A glutamate on one helix of the target, an archaeal exosome protein, is the landmark of this site. Other acidic residues flank it, and nearby lie a proline-containing loop and strands bearing arginine and lysine.

Target: MADDRFSVRVHVSAMDDANIVQQALQAWLGEVDIERSSYASHAGPTMMTLSVDLRRKADLRIAWAGLEVRALNTLLGEVVERLDDEGGLHFRVDLDHLVAGRAALAPPGAARSAKVRCKVAVYPGQTAEDRIRDMIEVALKNTR

Starting nanobody: QVQLQESGGGLVQPGGSLRLSCAASGFTFSKSWMYWVRQAPEKGLEWVSTISARTGRKYYKDSVKGRFTVSRDNAKNTLYLQMNSLKPEDAAQYYCARNYFDDWDDEYRGQGTQVTVSS

In silico complex, binder last:
């Protein structure tokens, strides 16, 4: 059946060290596959993209539990605003804090950020909002 | 095709005010998070402000809080940025952007609008 997904994408400029960013993602997400690709940006030089797509329940649990308590509490209060029409929750993790070992929430639209989308499967009698709130609440129990 | 056209920039004195507009077409404006970025000399693109789609929740870079106000008019497919108490460090080319949830890349259209603050 349809599974939950947790996806992360980071656009790395020529001035950033992609290896440092990759190490930061691995510190947050664990030993996961990270895909590298290149693209031409709309307003600037060629960029590199680091992408992670998590589908295993254990990997999703690690990703959620790795977020700071403050980030989790903020997301809990903003779930409805951050849901797309397909049941995906969107947020950004601050890149500078992430490189320093902290998965902290970034402002929406922040240029130096990891973009996150968590899509949940929704069955009859459920809402995406409730499923996402449950995931965040579980993560809060697993952090300090 | 997505089209975004910025306007309302100009030359102002420090402490002055400007109101930027962004006319949008080619997508469902009311379902899109909209935001303002700027590009100043010696800096890359810098995020300024965001407004959410459903309830219009507003977010600001710390250095502009209390001075700038983002707003939207969904009936006119228009995004606004009211800039008060302008400082020389606010001088930049301002662009609007949208985040459409199926598109991981932000979309910028038009050439932006220049804000110049002369001392």
């Amino acid at each position: 059946m349809a599974d939950d997904r947790f996806s992360v994408r980071v656009h790395v400029s020529a001035m950033d060290d992609a290896n440092i960013v990759q190490q930061a993602l691995q510190a947050w997400l664990g030993e996961v596959d990270i895909e590298r690709s290149s693209y031409a940006s709309h307003a600037g030089p060629t960029m590199m993209t680091l992408s992670v797509d998590l589908r295993r329940k254990a990997d999703l649990r690690i990703a959620w539990a790795g977020l700071e308590v403050r980030a989790l509490n903020t997301l809990l209060g903003e779930v409805v605003e951050r849901l797309d029409d397909e049941g995906g929750l969107h947020f950004r993790v601050d890149l500078d804090h992430l490189v320093a070992g902290r998965a902290a929430l970034a402002p929406p639209g922040a240029a130096r950020s990891a973009k996150v989308r968590c899509k949940v499967a929704v069955y009859p009698g459920q809402t995406a909002e409730d499923r996402i709130r449950d995931m965040i609440e579980v993560a809060l129990k697993n952090t300090r | 095709q997505v089209q975004l056209q910025e306007s309302g920039g100009g030359l102002v004195q420090p402490g002055g005010s400007l109101r930027l507009s962004c006319a949008a077409s080619g997508f469902t404006f009311s379902k899109s998070w909209m935001y303002w970025v700027r590009q100043a000399p010696e800096k890359g693109l810098e995020w300024v402000s965001t407004i959410s789609a459903r309830t219009g929740r507003k977010y600001y870079k710390d250095s502009v809080k209390g001075r700038f106000t983002v707003s939207r008019d969904n009936a006119k497919n228009t995004l606004y940025l009211q800039m008060n108490s302008l400082k020389p460090e606010d001088a930049a080319q301002y662009y609007c952007a949208r985040n459409y949830f199926d598109d991981w890349d932000d979309e910028y259209r038009g050439q932006g609008t220049q804000v110049t603050v002369s001392s």

All structures and effects on binding here are computed, not measured, and reflect how a structure prediction model judges the interface. Numbering is sequential along each chain, with no antibody scheme, and residues belong to the binder unless assigned to the target.

At the start, Trp33, Ser52 and Thr55 surround that glutamate, target Glu81, while CDR3 reaches the strands. Each variant is made from and compared with the baseline, the best design so far.

## Variant 1: Y35E, R54V

Y35E in CDR1 with R54V in CDR2 leaves the ranking about level, so the baseline stands. Glu35 gives up the tyrosine's contact with target Gly109, while Val54 rests against target Val80 and Glu81, which the arginine only grazes. The effects may cancel, or both may be small.

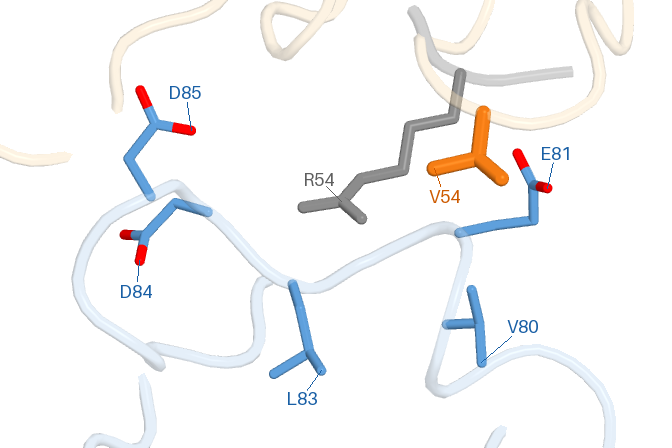
R54V, with the old side chain in gray, the new in orange, and target residues including Val80, Glu81 and Asp85 in blue. In every panel, a dashed line is a polar contact in that particular model; the text counts only contacts that most of the models share.

## Variant 2: K31E, A53P

K31E in CDR1 and A53P in CDR2 together rank far worse, and the binder cannot be placed reliably. Lys31 forms a salt bridge with target Asp85, which a glutamate would probably repel. Proline might also distort CDR2 beside target Glu81.

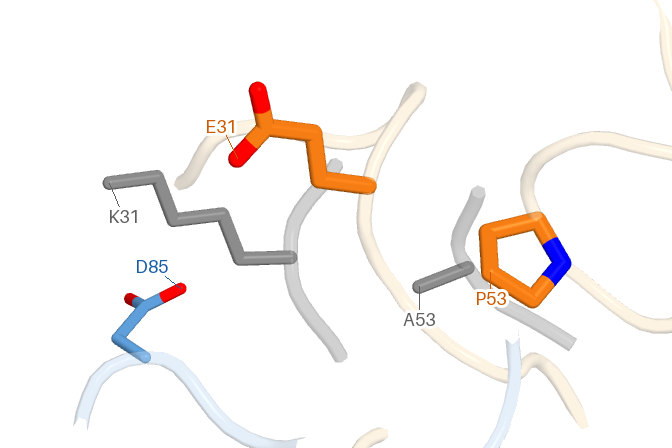
K31E and A53P, shown with target Asp85.

## Variant 3: Y59F, W104E

Pairing Y59F in CDR2 with W104E in CDR3 is predicted to diminish binding sharply. No dependable pose emerges. Phenylalanine lacks the hydroxyl that bonds to target Glu78, and glutamate is a poor substitute for the broad ring that covers target Ser7, Arg9 and Lys115 to Arg117, even though its charge suits that basic patch.

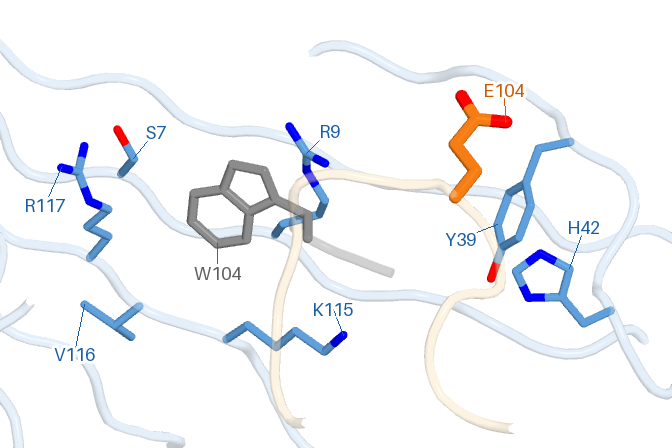
W104E laid onto the baseline pose, near target Ser7, Arg9 and Lys115 to Arg117.

## Variant 4: T55A, R57Q

With T55A and R57Q, both in CDR2, the nanobody is expected to be a much weaker binder. Its placement is uncertain, but alanine cannot supply the threonine's side-chain hydrogen bond to target Glu81, nor glutamine the salt bridge to target Glu78. The acidic helix plausibly needs such partners.

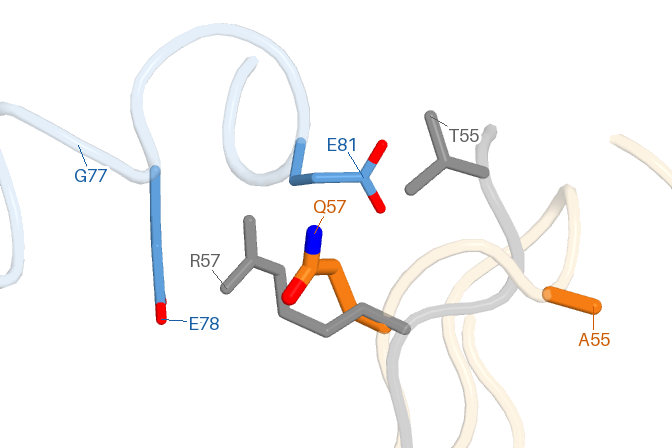
T55A and R57Q laid onto the baseline pose, beside target Glu78 and Glu81.

## Variant 5: W104F, D106L

The CDR3 substitutions W104F and D106L rank far worse, yielding no trustworthy pose. Phenylalanine offers the target's strands a smaller ring, and leucine cannot keep the salt bridge from Asp106 to target Lys115. Either loss could be responsible.

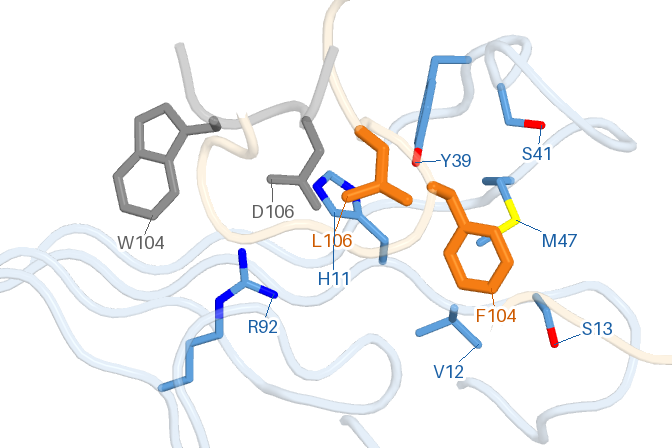
W104F and D106L laid onto the baseline pose, with target His11, Tyr39 and Arg92.

## Variant 6: W33Y, W104F

W33Y in CDR1, combined with W104F, is predicted to diminish binding greatly. In the baseline, Trp33 lies against target Glu81, Arg82 and Pro108 and bonds to the glutamate's backbone. Shrinking both tryptophans may remove too much packing, though the new pose is too uncertain to tell.

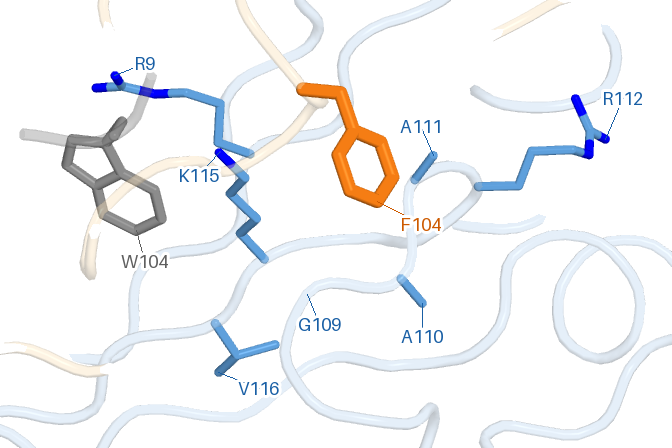
W104F laid onto the baseline pose, with target Arg9, Lys115 and Val116.

## Variant 7: Y100T, W104P

Y100T and W104P, both in CDR3, rank far better and become the baseline. The pose shifts: Thr100 makes a backbone hydrogen bond to target Lys115, where the tyrosine has no stable contact, and Pro104 meets target His11 and Tyr39, away from the tryptophan's patch. A smaller residue and a rigid proline may together reshape the loop to fit the strands.

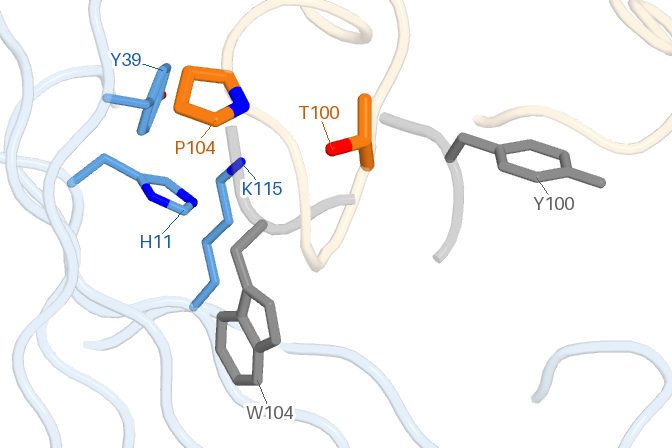
Y100T and W104P with target His11, Tyr39 and Lys115, the old binder laid onto the new pose.

## Variant 8: K31Y, S52T

K31Y in CDR1 plus S52T in CDR2 is expected to give a weaker binder. Tyr31 still touches target Asp85 but forfeits the salt bridge, and Arg54 leaves target Val80. Position 52 only brushes target Glu81 either way, so any cost of the added methyl is not evident in its contacts.

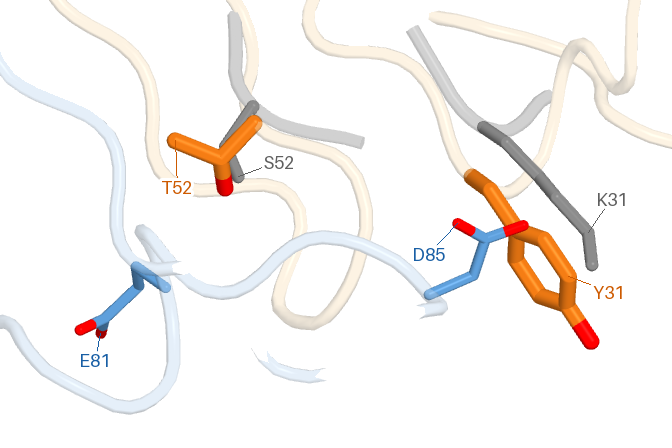
K31Y and S52T beside target Asp85 and Glu81.

## Variant 9: W33Y, P104W

This variant makes W33Y and restores tryptophan through P104W; it ranks worse. Tyr33 bonds to the backbone of target Glu81 and Arg82 but loses packing against target Arg82 and Pro108, suggesting that the larger ring better spans helix and loop. Trp104 stays with target His11 and Tyr39 and does not recover its original patch.

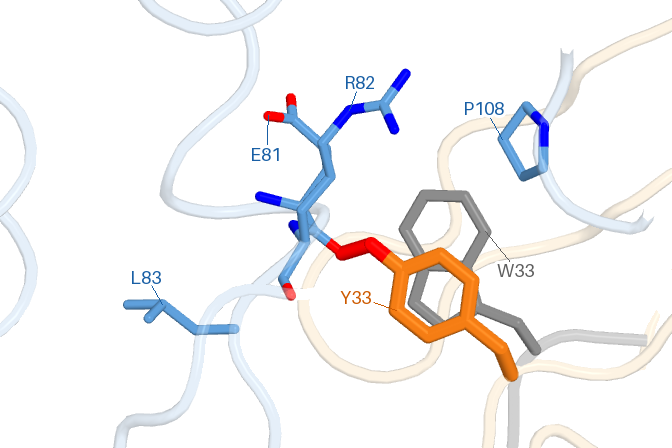
W33Y among target Glu81, Arg82 and Pro108.

## Variant 10: K31Y, T100S

K31Y, now with T100S in CDR3, is predicted to boost binding, and both are carried forward. Tyr31 trades the salt bridge for packing across target Asp84 and Asp85, and Thr28 gains a hydrogen bond to the latter. Ser100 keeps the backbone bond to target Lys115. Since K31Y also appears in a variant that ranks worse, its companion substitution seems to matter.

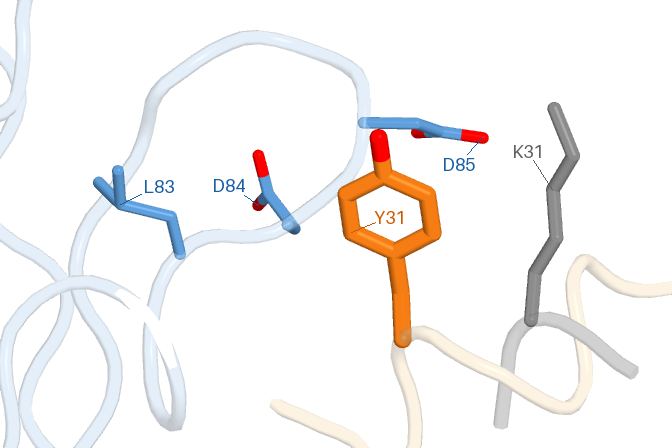
K31Y next to target Leu83, Asp84 and Asp85.

## Variant 11: S52T, E107S

S52T in CDR2 with E107S in CDR3 ranks worse. Thr52 retains the serine's hydrogen bond to target Glu81, and position 107 has no lasting contact before or after. Salt bridges form from Asp102 and Asp105 to target Arg9 and Arg92, but Trp33 and Tyr35 lose their hold on the target's Pro108 loop, which may outweigh them.

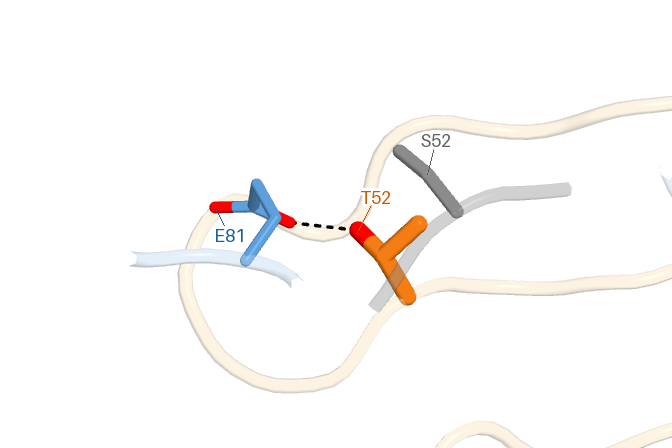
S52T beside target Glu81.

## Variant 12: K58T, S100T

A much weaker binder is expected from K58T in CDR2 and S100T in CDR3. Local contacts do not explain it: neither residue at 58 engages the target steadily, and the backbone bond to target Lys115 persists. Farther away, Thr28 loses its bond to target Asp85 and Tyr31 leaves target Asp84, hinting at altered seating.

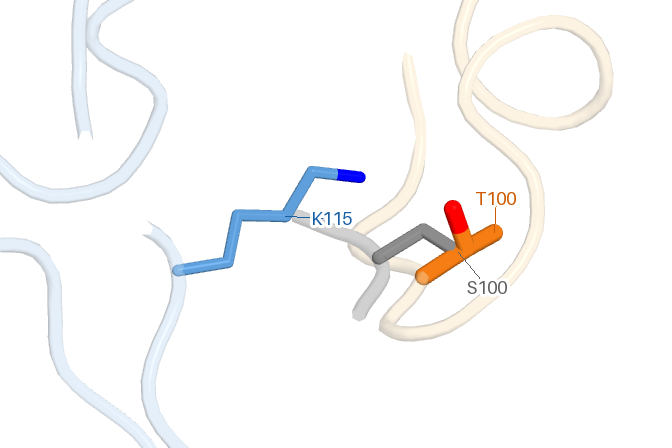
S100T beside target Lys115.

## Variant 13: T55V, S100T

T55V in CDR2, joined to S100T, ranks far worse. Valine has threonine's shape without its hydroxyl, and it touches target Glu81 with neither the side-chain nor the backbone hydrogen bond. The same CDR1 contacts disappear as in the previous variant, so Thr100 may share the cost.

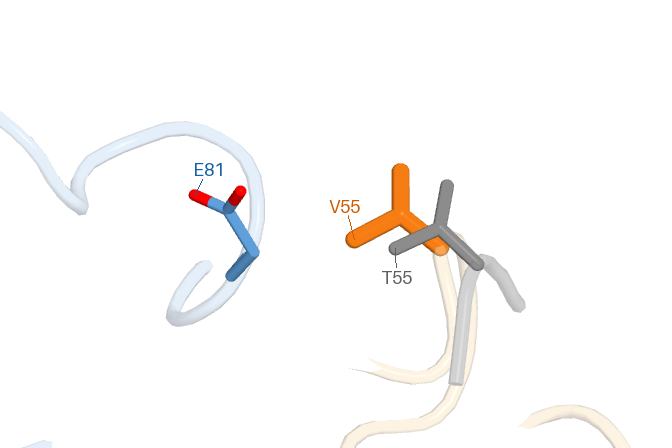
T55V at target Glu81, the old binder laid onto the new pose.

## Variant 14: S52T, T55V

Making S52T and T55V together in CDR2 is predicted to diminish binding severely. Both positions lose their hydrogen bonds to target Glu81, and a new salt bridge from Arg57 to that residue does not rescue the variant. The carboxylate appears to favor closely placed donors over added methyl groups.

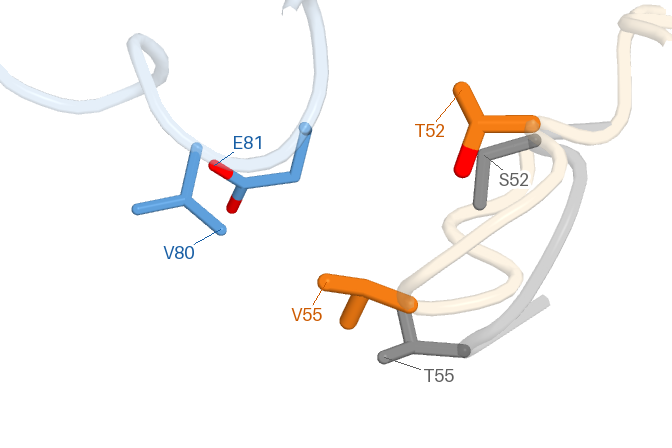
S52T and T55V with target Val80 and Glu81, the old binder laid onto the new pose.

## Variant 15: Y35W, F101R

Y35W in CDR1 and F101R in CDR3 rank far worse, leaving the pose unresolved. In the baseline, Phe101 covers target Ser7, Arg9, His90 and Lys115 to Arg117, largely the patch first held by Trp104. Arginine would probably be repelled there, and tryptophan may crowd target Pro108 and Gly109, where Tyr35 fits.

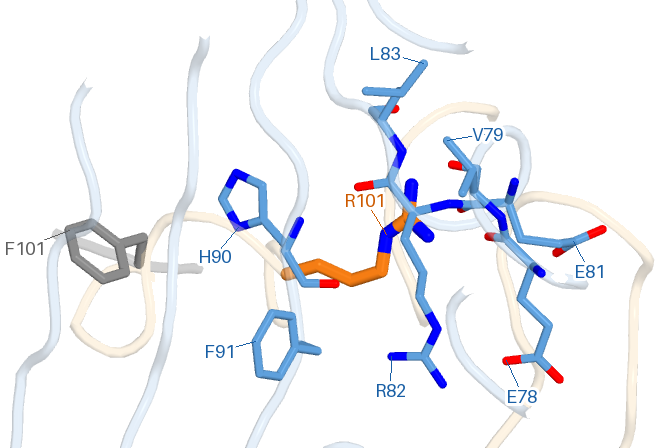
F101R laid onto the baseline pose, with target Glu81, Arg82, His90 and Phe91.

## Variant 16: Y31K, R54K

Y31K in CDR1 with R54K in CDR2 ranks about the same and is not adopted. Lys31 exchanges the tyrosine's packing for a salt bridge to target Asp85. Lys54 bonds to the backbone of target Val80 and Leu83, replacing the arginine's packing on target Val80 and backbone bond to target Glu81. This acidic edge seems to accept either arrangement.

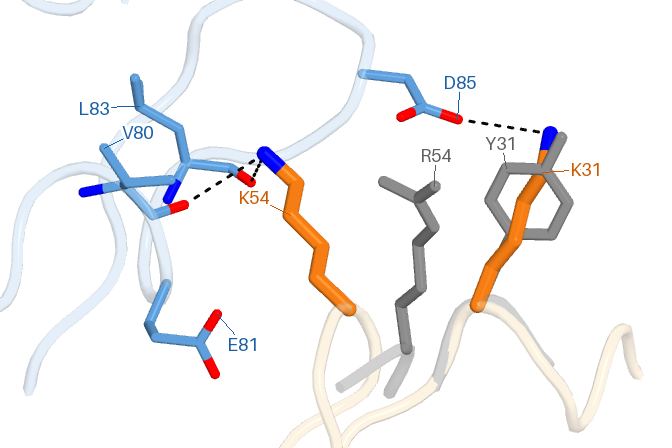
Y31K and R54K with target Val80, Leu83 and Asp85, the old binder laid onto the new pose.

## Variant 17: N99D, E107S

N99D and E107S in CDR3 are predicted to boost binding, and both enter the baseline. Asp99 turns the asparagine's hydrogen bond with target Arg92 into a salt bridge while staying against target Pro108. Asp105 also pairs with that arginine, and Phe101 leaves target His90. Charge pairing is a likely reason, though Ser107, without steady contact itself, could help indirectly.

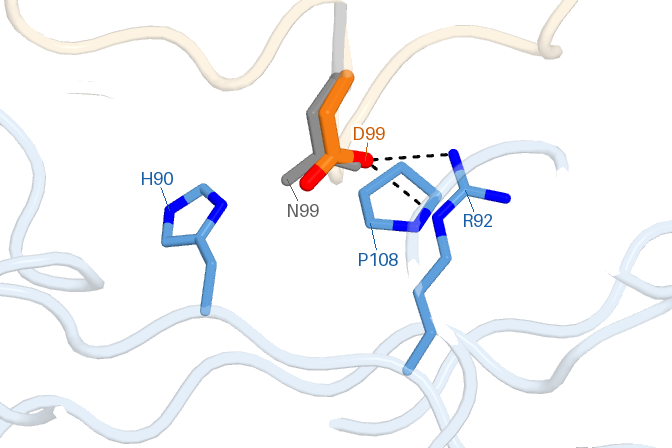
N99D with target His90, Arg92 and Pro108.

## The final design and what the target wants

Variant 17 is the best overall and ranks far better than the start, carrying K31Y, N99D, Y100S, W104P and E107S.

Final nanobody: QVQLQESGGGLVQPGGSLRLSCAASGFTFSYSWMYWVRQAPEKGLEWVSTISARTGRKYYKDSVKGRFTVSRDNAKNTLYLQMNSLKPEDAAQYYCARDSFDDPDDSYRGQGTQVTVSS

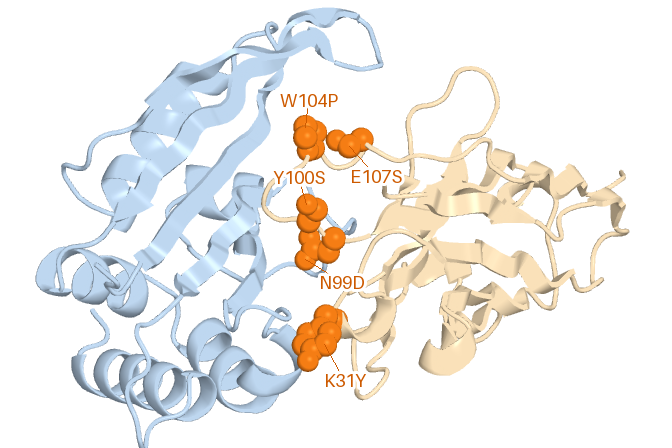
The final complex, with the target pale blue, the binder pale orange and side chains that differ from the start as orange spheres.

Because every variant pairs substitutions, preferences at single positions are inferences. On the acidic helix, the predictions favor hydroxyls at Ser52 and Thr55 for target Glu81, the large ring of Trp33 alongside, and positive Arg57 opposite target Glu78. Tyr35, Trp47 and Thr50 line the target's Pro108 loop, and either tyrosine or lysine at 31 suits target Asp85.

On the basic strands, they favor an aromatic Phe101, a small Ser100 and a rigid Pro104, with aspartates at 99 and 105 for target Arg92 and at 102 for target Arg9. They disfavor variants that bring like charges together, as with Glu31 or Arg101, shrink Trp33, strip the hydroxyl from Thr55, or replace serine with threonine at 52 or 100.